A tryptophan on a helix, flanked by loops rich in proline, glycine and aromatic residues, marked the binding site on this target, an alpha/beta hydrolase family protein from Armatimonadota. The binder was a 120-residue nanobody, numbered sequentially along its chain rather than by an antibody scheme. All structures and outcomes below were computed, and none was confirmed by experiment.

Target: MSNKSTLILHGWGGNKPEHWQEHLAATLTAAGQTVHYPKLPEPTAPNLELWIAGQEAAFAAAGDPDNLTVVCHSLGAITYLHVASRATAKLAERVLLVAPPYVVPGIPPWSAPATVDTFFPPPLNADAIAKAATVTHLVGGNDDDYATWEQMETYAKRLGIECTMLPGAGHISPYWGYGKWEWVENWCLGSAELPPVAKK

Starting nanobody: QVQLVETGGGLVQAGGSLRLSCAASGNIFSIPVMGWFRQAPGKQRELVAAIFRDGISNYADSVKGRFTISRDNTKGSVYLQMNSLKPEDTAVYYCAAAVLYPGRDSVTYWGRGTQVTVSS

This is the structural model for those sequences.
Amino acid sequence: MSNKSTLILHGWGGNKPEHWQEHLAATLTAAGQTVHYPKLPEPTAPNLELWIAGQEAAFAAAGDPDNLTVVCHSLGAITYLHVASRATAKLAERVLLVAPPYVVPGIPPWSAPATVDTFFPPPLNADAIAKAATVTHLVGGNDDDYATWEQMETYAKRLGIECTMLPGAGHISPYWGYGKWEWVENWCLGSAELPPVAKK
Amino acid sequence: QVQLVETGGGLVQAGGSLRLSCAASGNIFSIPVMGWFRQAPGKQRELVAAIFRDGISNYADSVKGRFTISRDNTKGSVYLQMNSLKPEDTAVYYCAAAVLYPGRDSVTYWGRGTQVTVSS
Repeated sequence: MSNKSTLILHGWGGNKPEHWQEHLAATLTAAGQTVHYPKLPEPTAPNLELWIAGQEAAFAAAGDPDNLTVVCHSLGAITYLHVASRATAKLAERVLLVAPPYVVPGIPPWSAPATVDTFFPPPLNADAIAKAATVTHLVGGNDDDYATWEQMETYAKRLGIECTMLPGAGHISPYWGYGKWEWVENWCLGSAELPPVAKK
Repeated sequence: QVQLVETGGGLVQAGGSLRLSCAASGNIFSIPVMGWFRQAPGKQRELVAAIFRDGISNYADSVKGRFTISRDNTKGSVYLQMNSLKPEDTAVYYCAAAVLYPGRDSVTYWGRGTQVTVSS
């Protein structure tokens, strides 16, 4: 029986109680798994270096990378790319990048919140990603408001990782029907395999 | 395609409040982002606040903490609650809606505008 643990990394604004990451944390905790779910600072006005430091602290606290699964959503996935690019040792066994956004800083008039611009472009360092985790996988919708599937597919190609498109999944968030996401819970519990499967 | 109609503008004393409303008609369920821009005499049009259909919002620094944007996706309506109004907020306020192409310009629809005047 391995000492499996999960690190959950939220995106901009943190999560409301109905978010699949909240459900995931609850399900894994009820099943007796160690769950790390840090609250990153000022989630509606995020600072890149503080978010990097927050994730780095969470990896240090989790330890035992050979038994760690990491599930990143949105800006949390972008922040992980920064963290992995700086890492000097393996961070995790499995990493899931869910719905990473694509932002070009300074494009008016509908710029993302100005503080988000500083997260982009993320480093796309294939060697660093391969060293940081044994398996890294990207999943996204074909109708996300913050990135096209082509842009997410380009991230995956640049990172040298596999990716999965879930039709109609949008930003993979509660608005898109991703309150509870059975596949990700089962995957973190060890009873489901890649590739990711859409909500029920 | 999309038509936008603003209401709620007017004259108010400094320190007061106004609530702007914008009703969208047409293909409203496909609109990723709605928001408010303003243009004061002699100035360029500037973003005041934007809200995505998932509730994520963005504010100009000059209005943070004083203005609140909200959105009713079922009605296709967007609202701007403006508190602690200052004479510098005097402008024509435009409702806007956009189909975004991430990393590129968007297709934007504009309302006719509503005048907000804040007297000292």

In the starting model, the binder's V33, F37, A50, A96, A98 and T108 gathered around the target's W110. Its CDR2 loop reached the target's W12, D145, Y146, Y175 and W176. Each round was built on, and compared with, the working design, the best found up to that point.

## Round 1: R53V

R53V probably left the binder holding the target far less tightly, and was dropped. In CDR2, R53 had formed a salt bridge with the target's D145 and lain against Y175 and W176. Valine has neither the charge nor the reach for this, which may explain why the variant could not be placed with confidence.

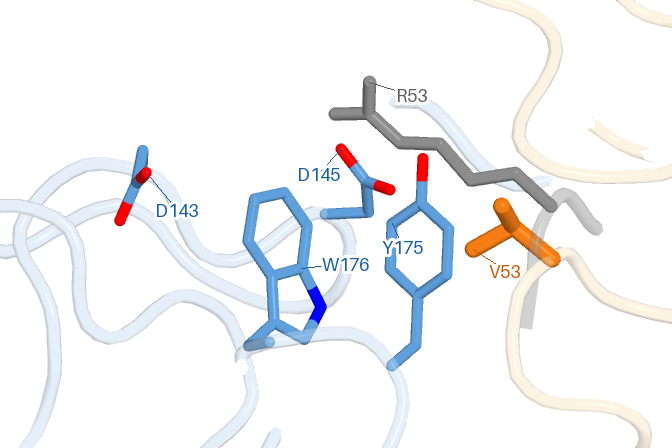
R53V near the target's D145, Y175 and W176, with the old side chain gray, the new one orange and target residues blue. These views use one predicted model apiece and draw its polar contacts as dashes; the text counts only contacts that most of the models share.

## Round 2: P102L

The predicted effect of P102L was reduced engagement, so proline stayed. This CDR3 residue had only grazed the target's T148, yet the leucine variant had no reliable pose. So slight a contact does not explain the loss; proline's rigid ring may have helped shape the loop.

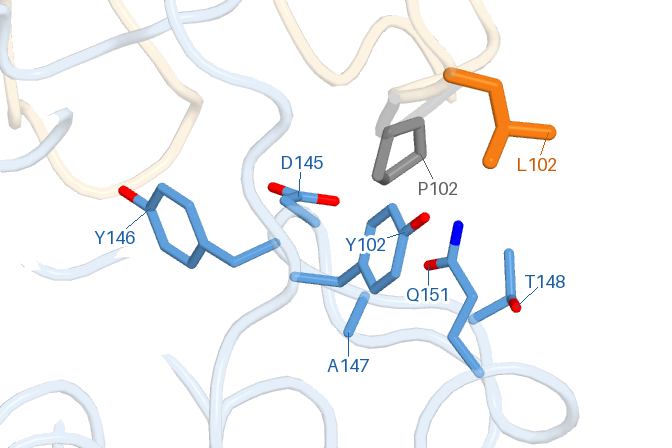
P102L near the target's D145, Y146 and T148.

## Round 3: L100K

With L100K in place, the binder was predicted to bind more tightly, and this became the working design. Neither side chain at this CDR3 position made a steady target contact. Elsewhere, the binder's V107 settled against the target's W110, while its T108 lost a hydrogen bond to that residue. These changes offered no clear explanation for the gain.

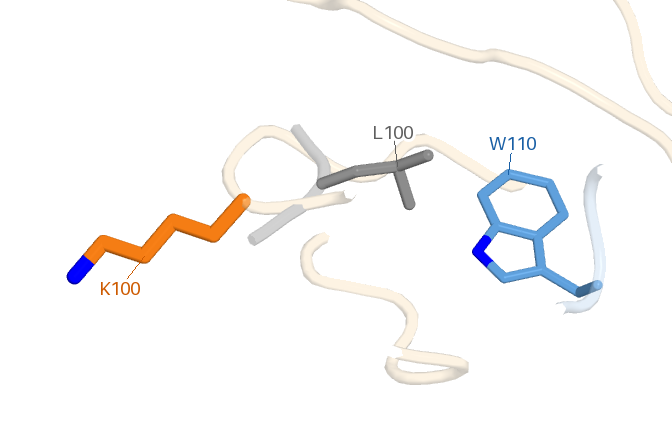
L100K with the target's W110.

## Round 4: F29S/F52N/A98S

F29S/F52N/A98S probably tightened binding, and all three swaps were carried forward. In CDR1, S29 brushed the target's Y175, where phenylalanine had made no lasting contact. In CDR2, F52 had rested on the target's S111, D145 and Y146, whereas N52 only skimmed W12 and Y146. In CDR3, S98 kept alanine's packing on the target's W110 and added a hydrogen bond to it.

The binder's R53 also gained a hydrogen bond to the target's Y175. Its D54 exchanged a bond to Y146 for bonds to S173 and, through backbone, K16, while its P102 came off Y146. A smaller residue at 52 may have let CDR2 reseat, but no single swap could be credited.

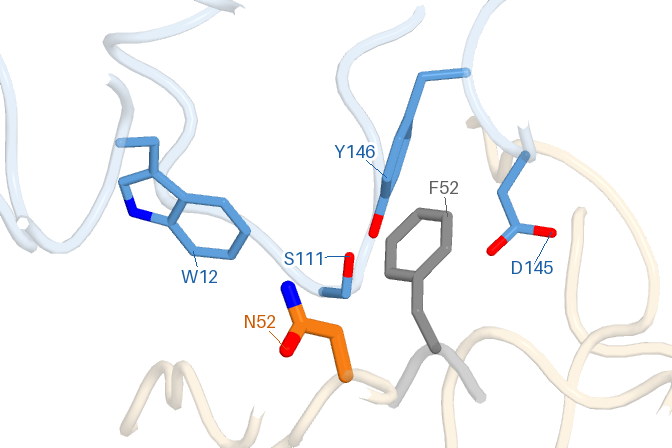
F52N among the target's W12, S111, D145 and Y146.

## Round 5: S106A

Predicted engagement with S106A was comparable to that of the working design, which kept its serine. Both residues sat in CDR3 at the fringe of the target's W110, so the hydroxyl appeared to add little in this pose.

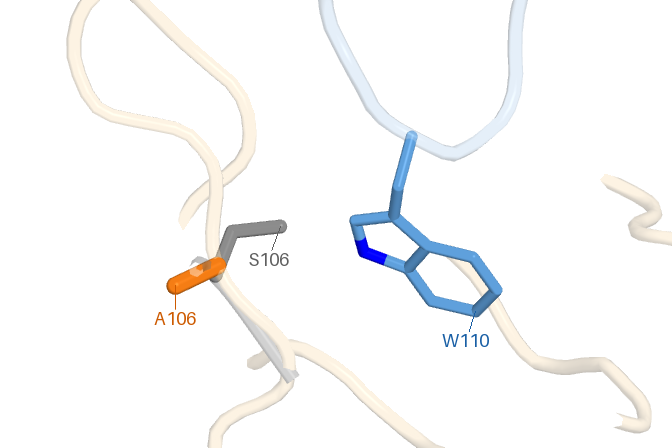
S106A beside the target's W110.

## Round 6: D54N

Once D54N was introduced, modelled binding became far looser, and the swap was discarded. In CDR2, D54 had packed on the target's Y175 and hydrogen-bonded to S173 and the Y175 backbone, besides its backbone bond with K16. The variant gave no dependable pose. Asparagine is nearly the same size but neutral, with a donor replacing an acceptor oxygen, so the carboxylate itself seemed to matter.

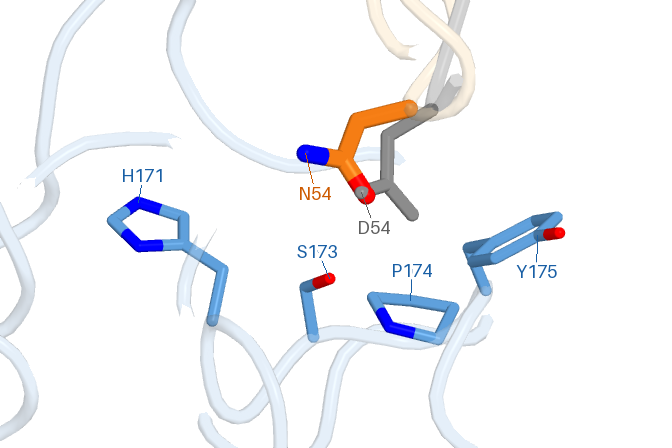
D54N, laid onto the earlier pose, near the target's S173, P174 and Y175.

## Round 7: V33I/D54W/Y101F

V33I/D54W/Y101F probably weakened binding greatly, and none of it was kept. The binder's V33, in CDR1, had packed on the target's W110 and S111, and its Y101, in CDR3, on Y146. No trustworthy pose emerged. Replacing the hydrogen-bonding D54 with a bulky ring was a plausible cause, though the two milder swaps could not be judged separately.

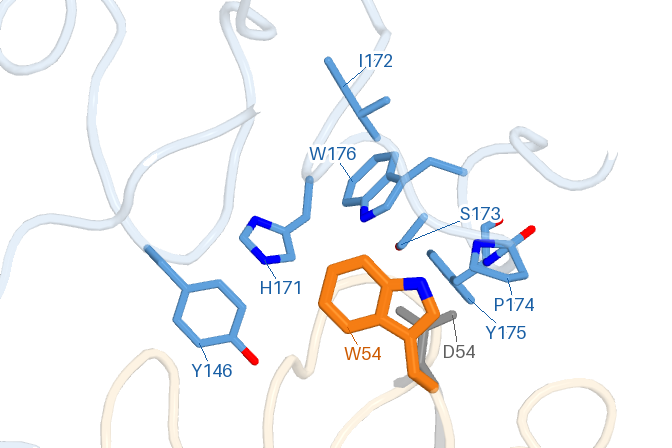
D54W, laid onto the earlier pose, near the target's Y146, S173, Y175 and W176.

## Round 8: G103I

The computed effect of G103I on engagement was negligible, and glycine remained. It had lightly touched the target's I107 from CDR3, whereas isoleucine found no steady partner. The binder's P102 and D105 gained packing on the target's Y146 and I107 respectively, without apparent benefit.

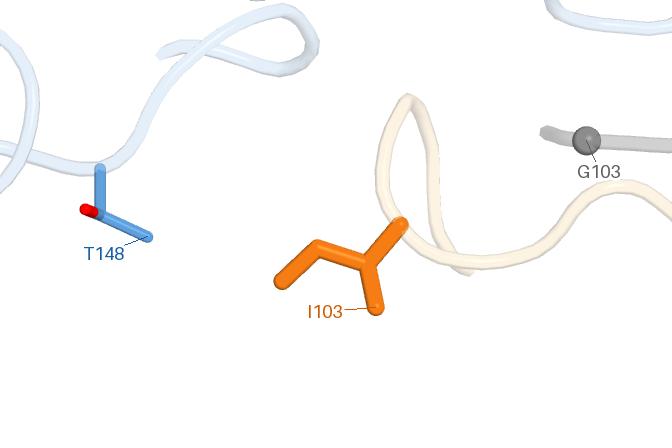
G103I near the target's T148, with the old binder laid onto the new pose.

## Round 9: D54S

Carrying D54S, the binder was expected to bind far more loosely, so aspartate was retained. Again the model could not settle on a pose. Serine can hydrogen-bond, but it is short and uncharged, and presumably could not reproduce aspartate's bonds to the target's S173 and Y175 backbone.

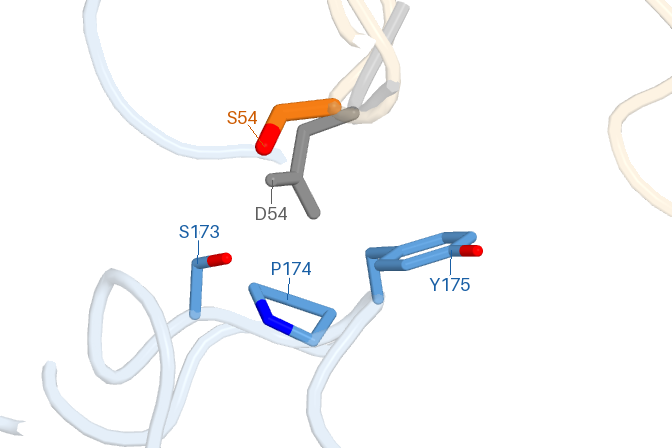
D54S, laid onto the earlier pose, beside the target's S173, P174 and Y175.

## Round 10: D105R

D105R probably left the binder gripping the target more tightly, and it joined the working design. The CDR3 aspartate had lacked a steady contact, and arginine only grazed the target's P105, but the pose shifted. The binder's N58 gained a hydrogen bond to the backbone of the target's W110, A96 packed on W110, and S98 left W110 for P108. D54 lost its backbone bond with the target's K16.

In the new working design, the binder's K100 also formed a salt bridge with the target's D145. The benefit seemed to come from this reseating more than from any contact of the arginine itself.

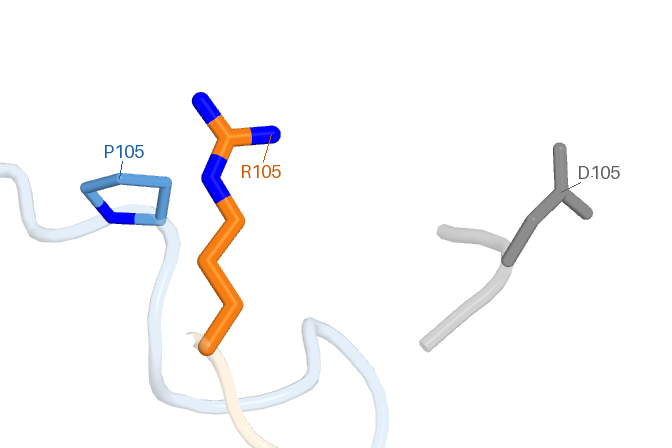
D105R near the target's P105, with the old binder laid onto the new pose.

## Round 11: G55V

Modelled engagement was about the same with G55V, which was not kept. Either residue at this CDR2 position just reached the target's K16. The binder's T108 gained packing and a hydrogen bond with the target's W110, but its N58 lost the bond to the W110 backbone, and its K100 went from a salt bridge with D145 to simple packing. Gains and losses may have cancelled.

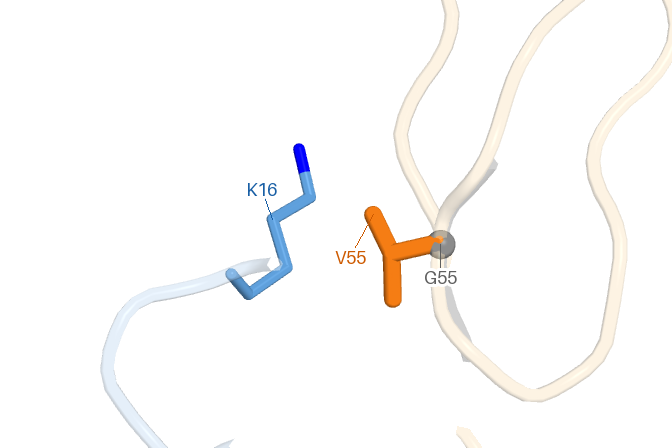
G55V beside the target's K16.

## Round 12: V33F/D54T/K100N

With V33F/D54T/K100N installed, predicted binding was far looser, and the set was rejected. Like valine, F33 packed on the target's P108 and W110, but it traded S111 for P109 and Y146. T54 still lay on the target's Y175 without aspartate's hydrogen bonds, and N100 lost the salt bridge to D145.

The pose shifted, costing the binder's R53 and N58 their hydrogen bonds to the target's Y175 and W110, and I56 its packing on G13. More packing on W110 and a salt bridge from the binder's R105 to the target's D117 did not compensate. The lost polar contacts were likely culprits, but the blame could not be divided.

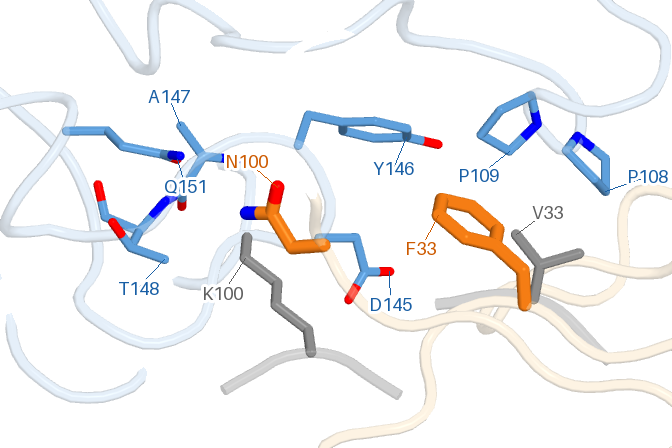
V33F and K100N near the target's P108, P109, D145 and Y146, with the old binder laid onto the new pose.

## Round 13: S57T

S57T probably left the binder holding on just as tightly, and serine stayed. From CDR2, serine had brushed the target's T44, and threonine brushed W12 as well. The extra methyl group seemed too peripheral to matter.

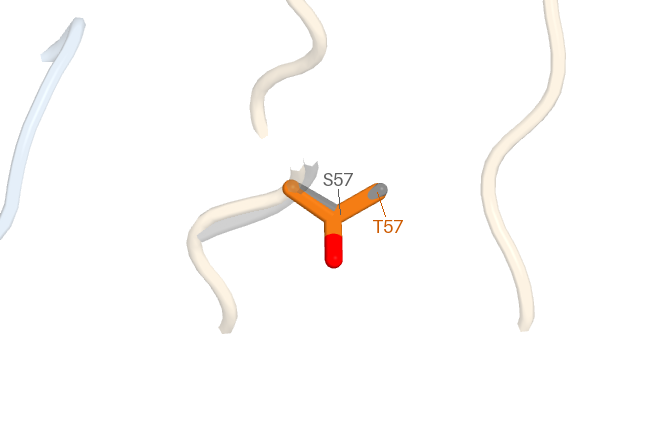
S57T, with no target residue close enough to be drawn.

## Round 14: D54F

The predicted effect of D54F was sharply reduced engagement, and it was set aside. No convincing pose was found. Although the target's Y175 might seem to invite an aromatic partner, phenylalanine cannot accept aspartate's hydrogen bonds from S173 and the Y175 backbone. Every replacement tried here removed the carboxylate, suggesting that its charge and geometry were needed together.

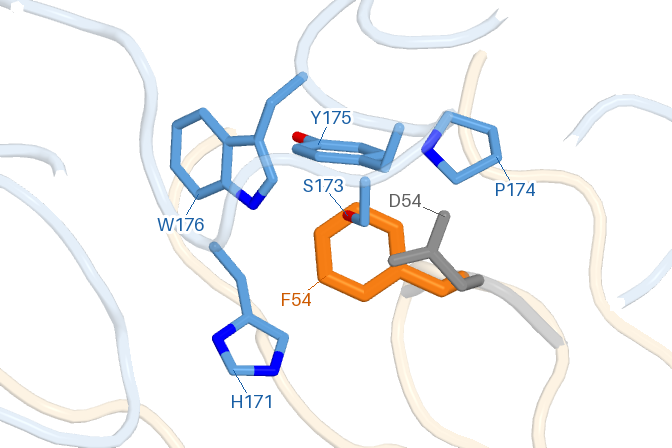
D54F, laid onto the earlier pose, near the target's S173, Y175 and W176.

## Round 15: K100D

Once K100D was made, the binder was computed to bind more loosely, so lysine was kept. Lysine's salt bridge to the target's D145 vanished, and aspartate made no lasting contact, plausibly being repelled by the target's acidic D143, D144 and D145. As the pose shifted, the binder's S98 moved from the target's P108 to W110 and V107 also met W110, while N58 and A96 lost their hold on it.

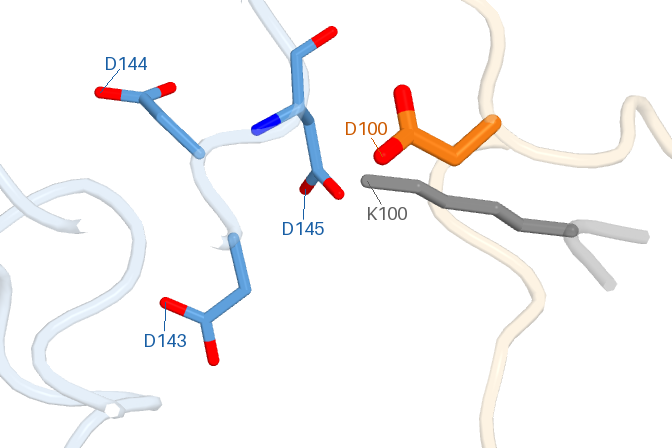
K100D near the target's D143, D144 and D145.

## What the target wants

The best design was that of round 10, carrying F29S/F52N/A98S/L100K/D105R. Its interface was modelled with confidence, and its predicted binding was far better than at the start.

Final nanobody: QVQLVETGGGLVQAGGSLRLSCAASGNISSIPVMGWFRQAPGKQRELVAAINRDGISNYADSVKGRFTISRDNTKGSVYLQMNSLKPEDTAVYYCAASVKYPGRRSVTYWGRGTQVTVSS

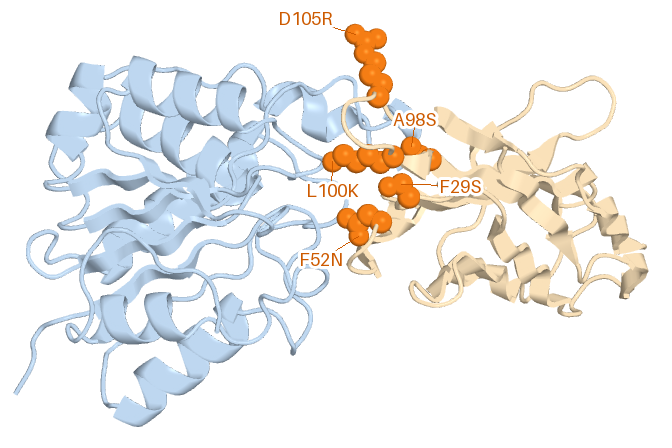
The final complex, with the target pale blue, the binder pale orange and side chains that differ from the start as orange spheres.

The predictions favored a nonpolar cradle for the target's W110, built from the binder's V33, F37, L47, A50 and A96, with N58 bonding to the tryptophan's backbone. They also favored positive side chains facing the target's D145: arginine at binder position 53, long enough to pack on Y175 and W176 as well, and lysine at 100. Position 54 called for aspartate, bonded to the target's S173 and Y175 backbone.

In the binder's CDR3, proline at 102 and arginine at 105 were preferred, apparently for indirect reasons. The small polar residues at 29, 52 and 98 were supported only as a group, and single swaps at 55, 57, 103 and 106 made little difference. The predictions argued against shortening and neutralizing R53, placing an acid at 100, putting leucine at 102 and, most consistently, replacing D54, even with asparagine.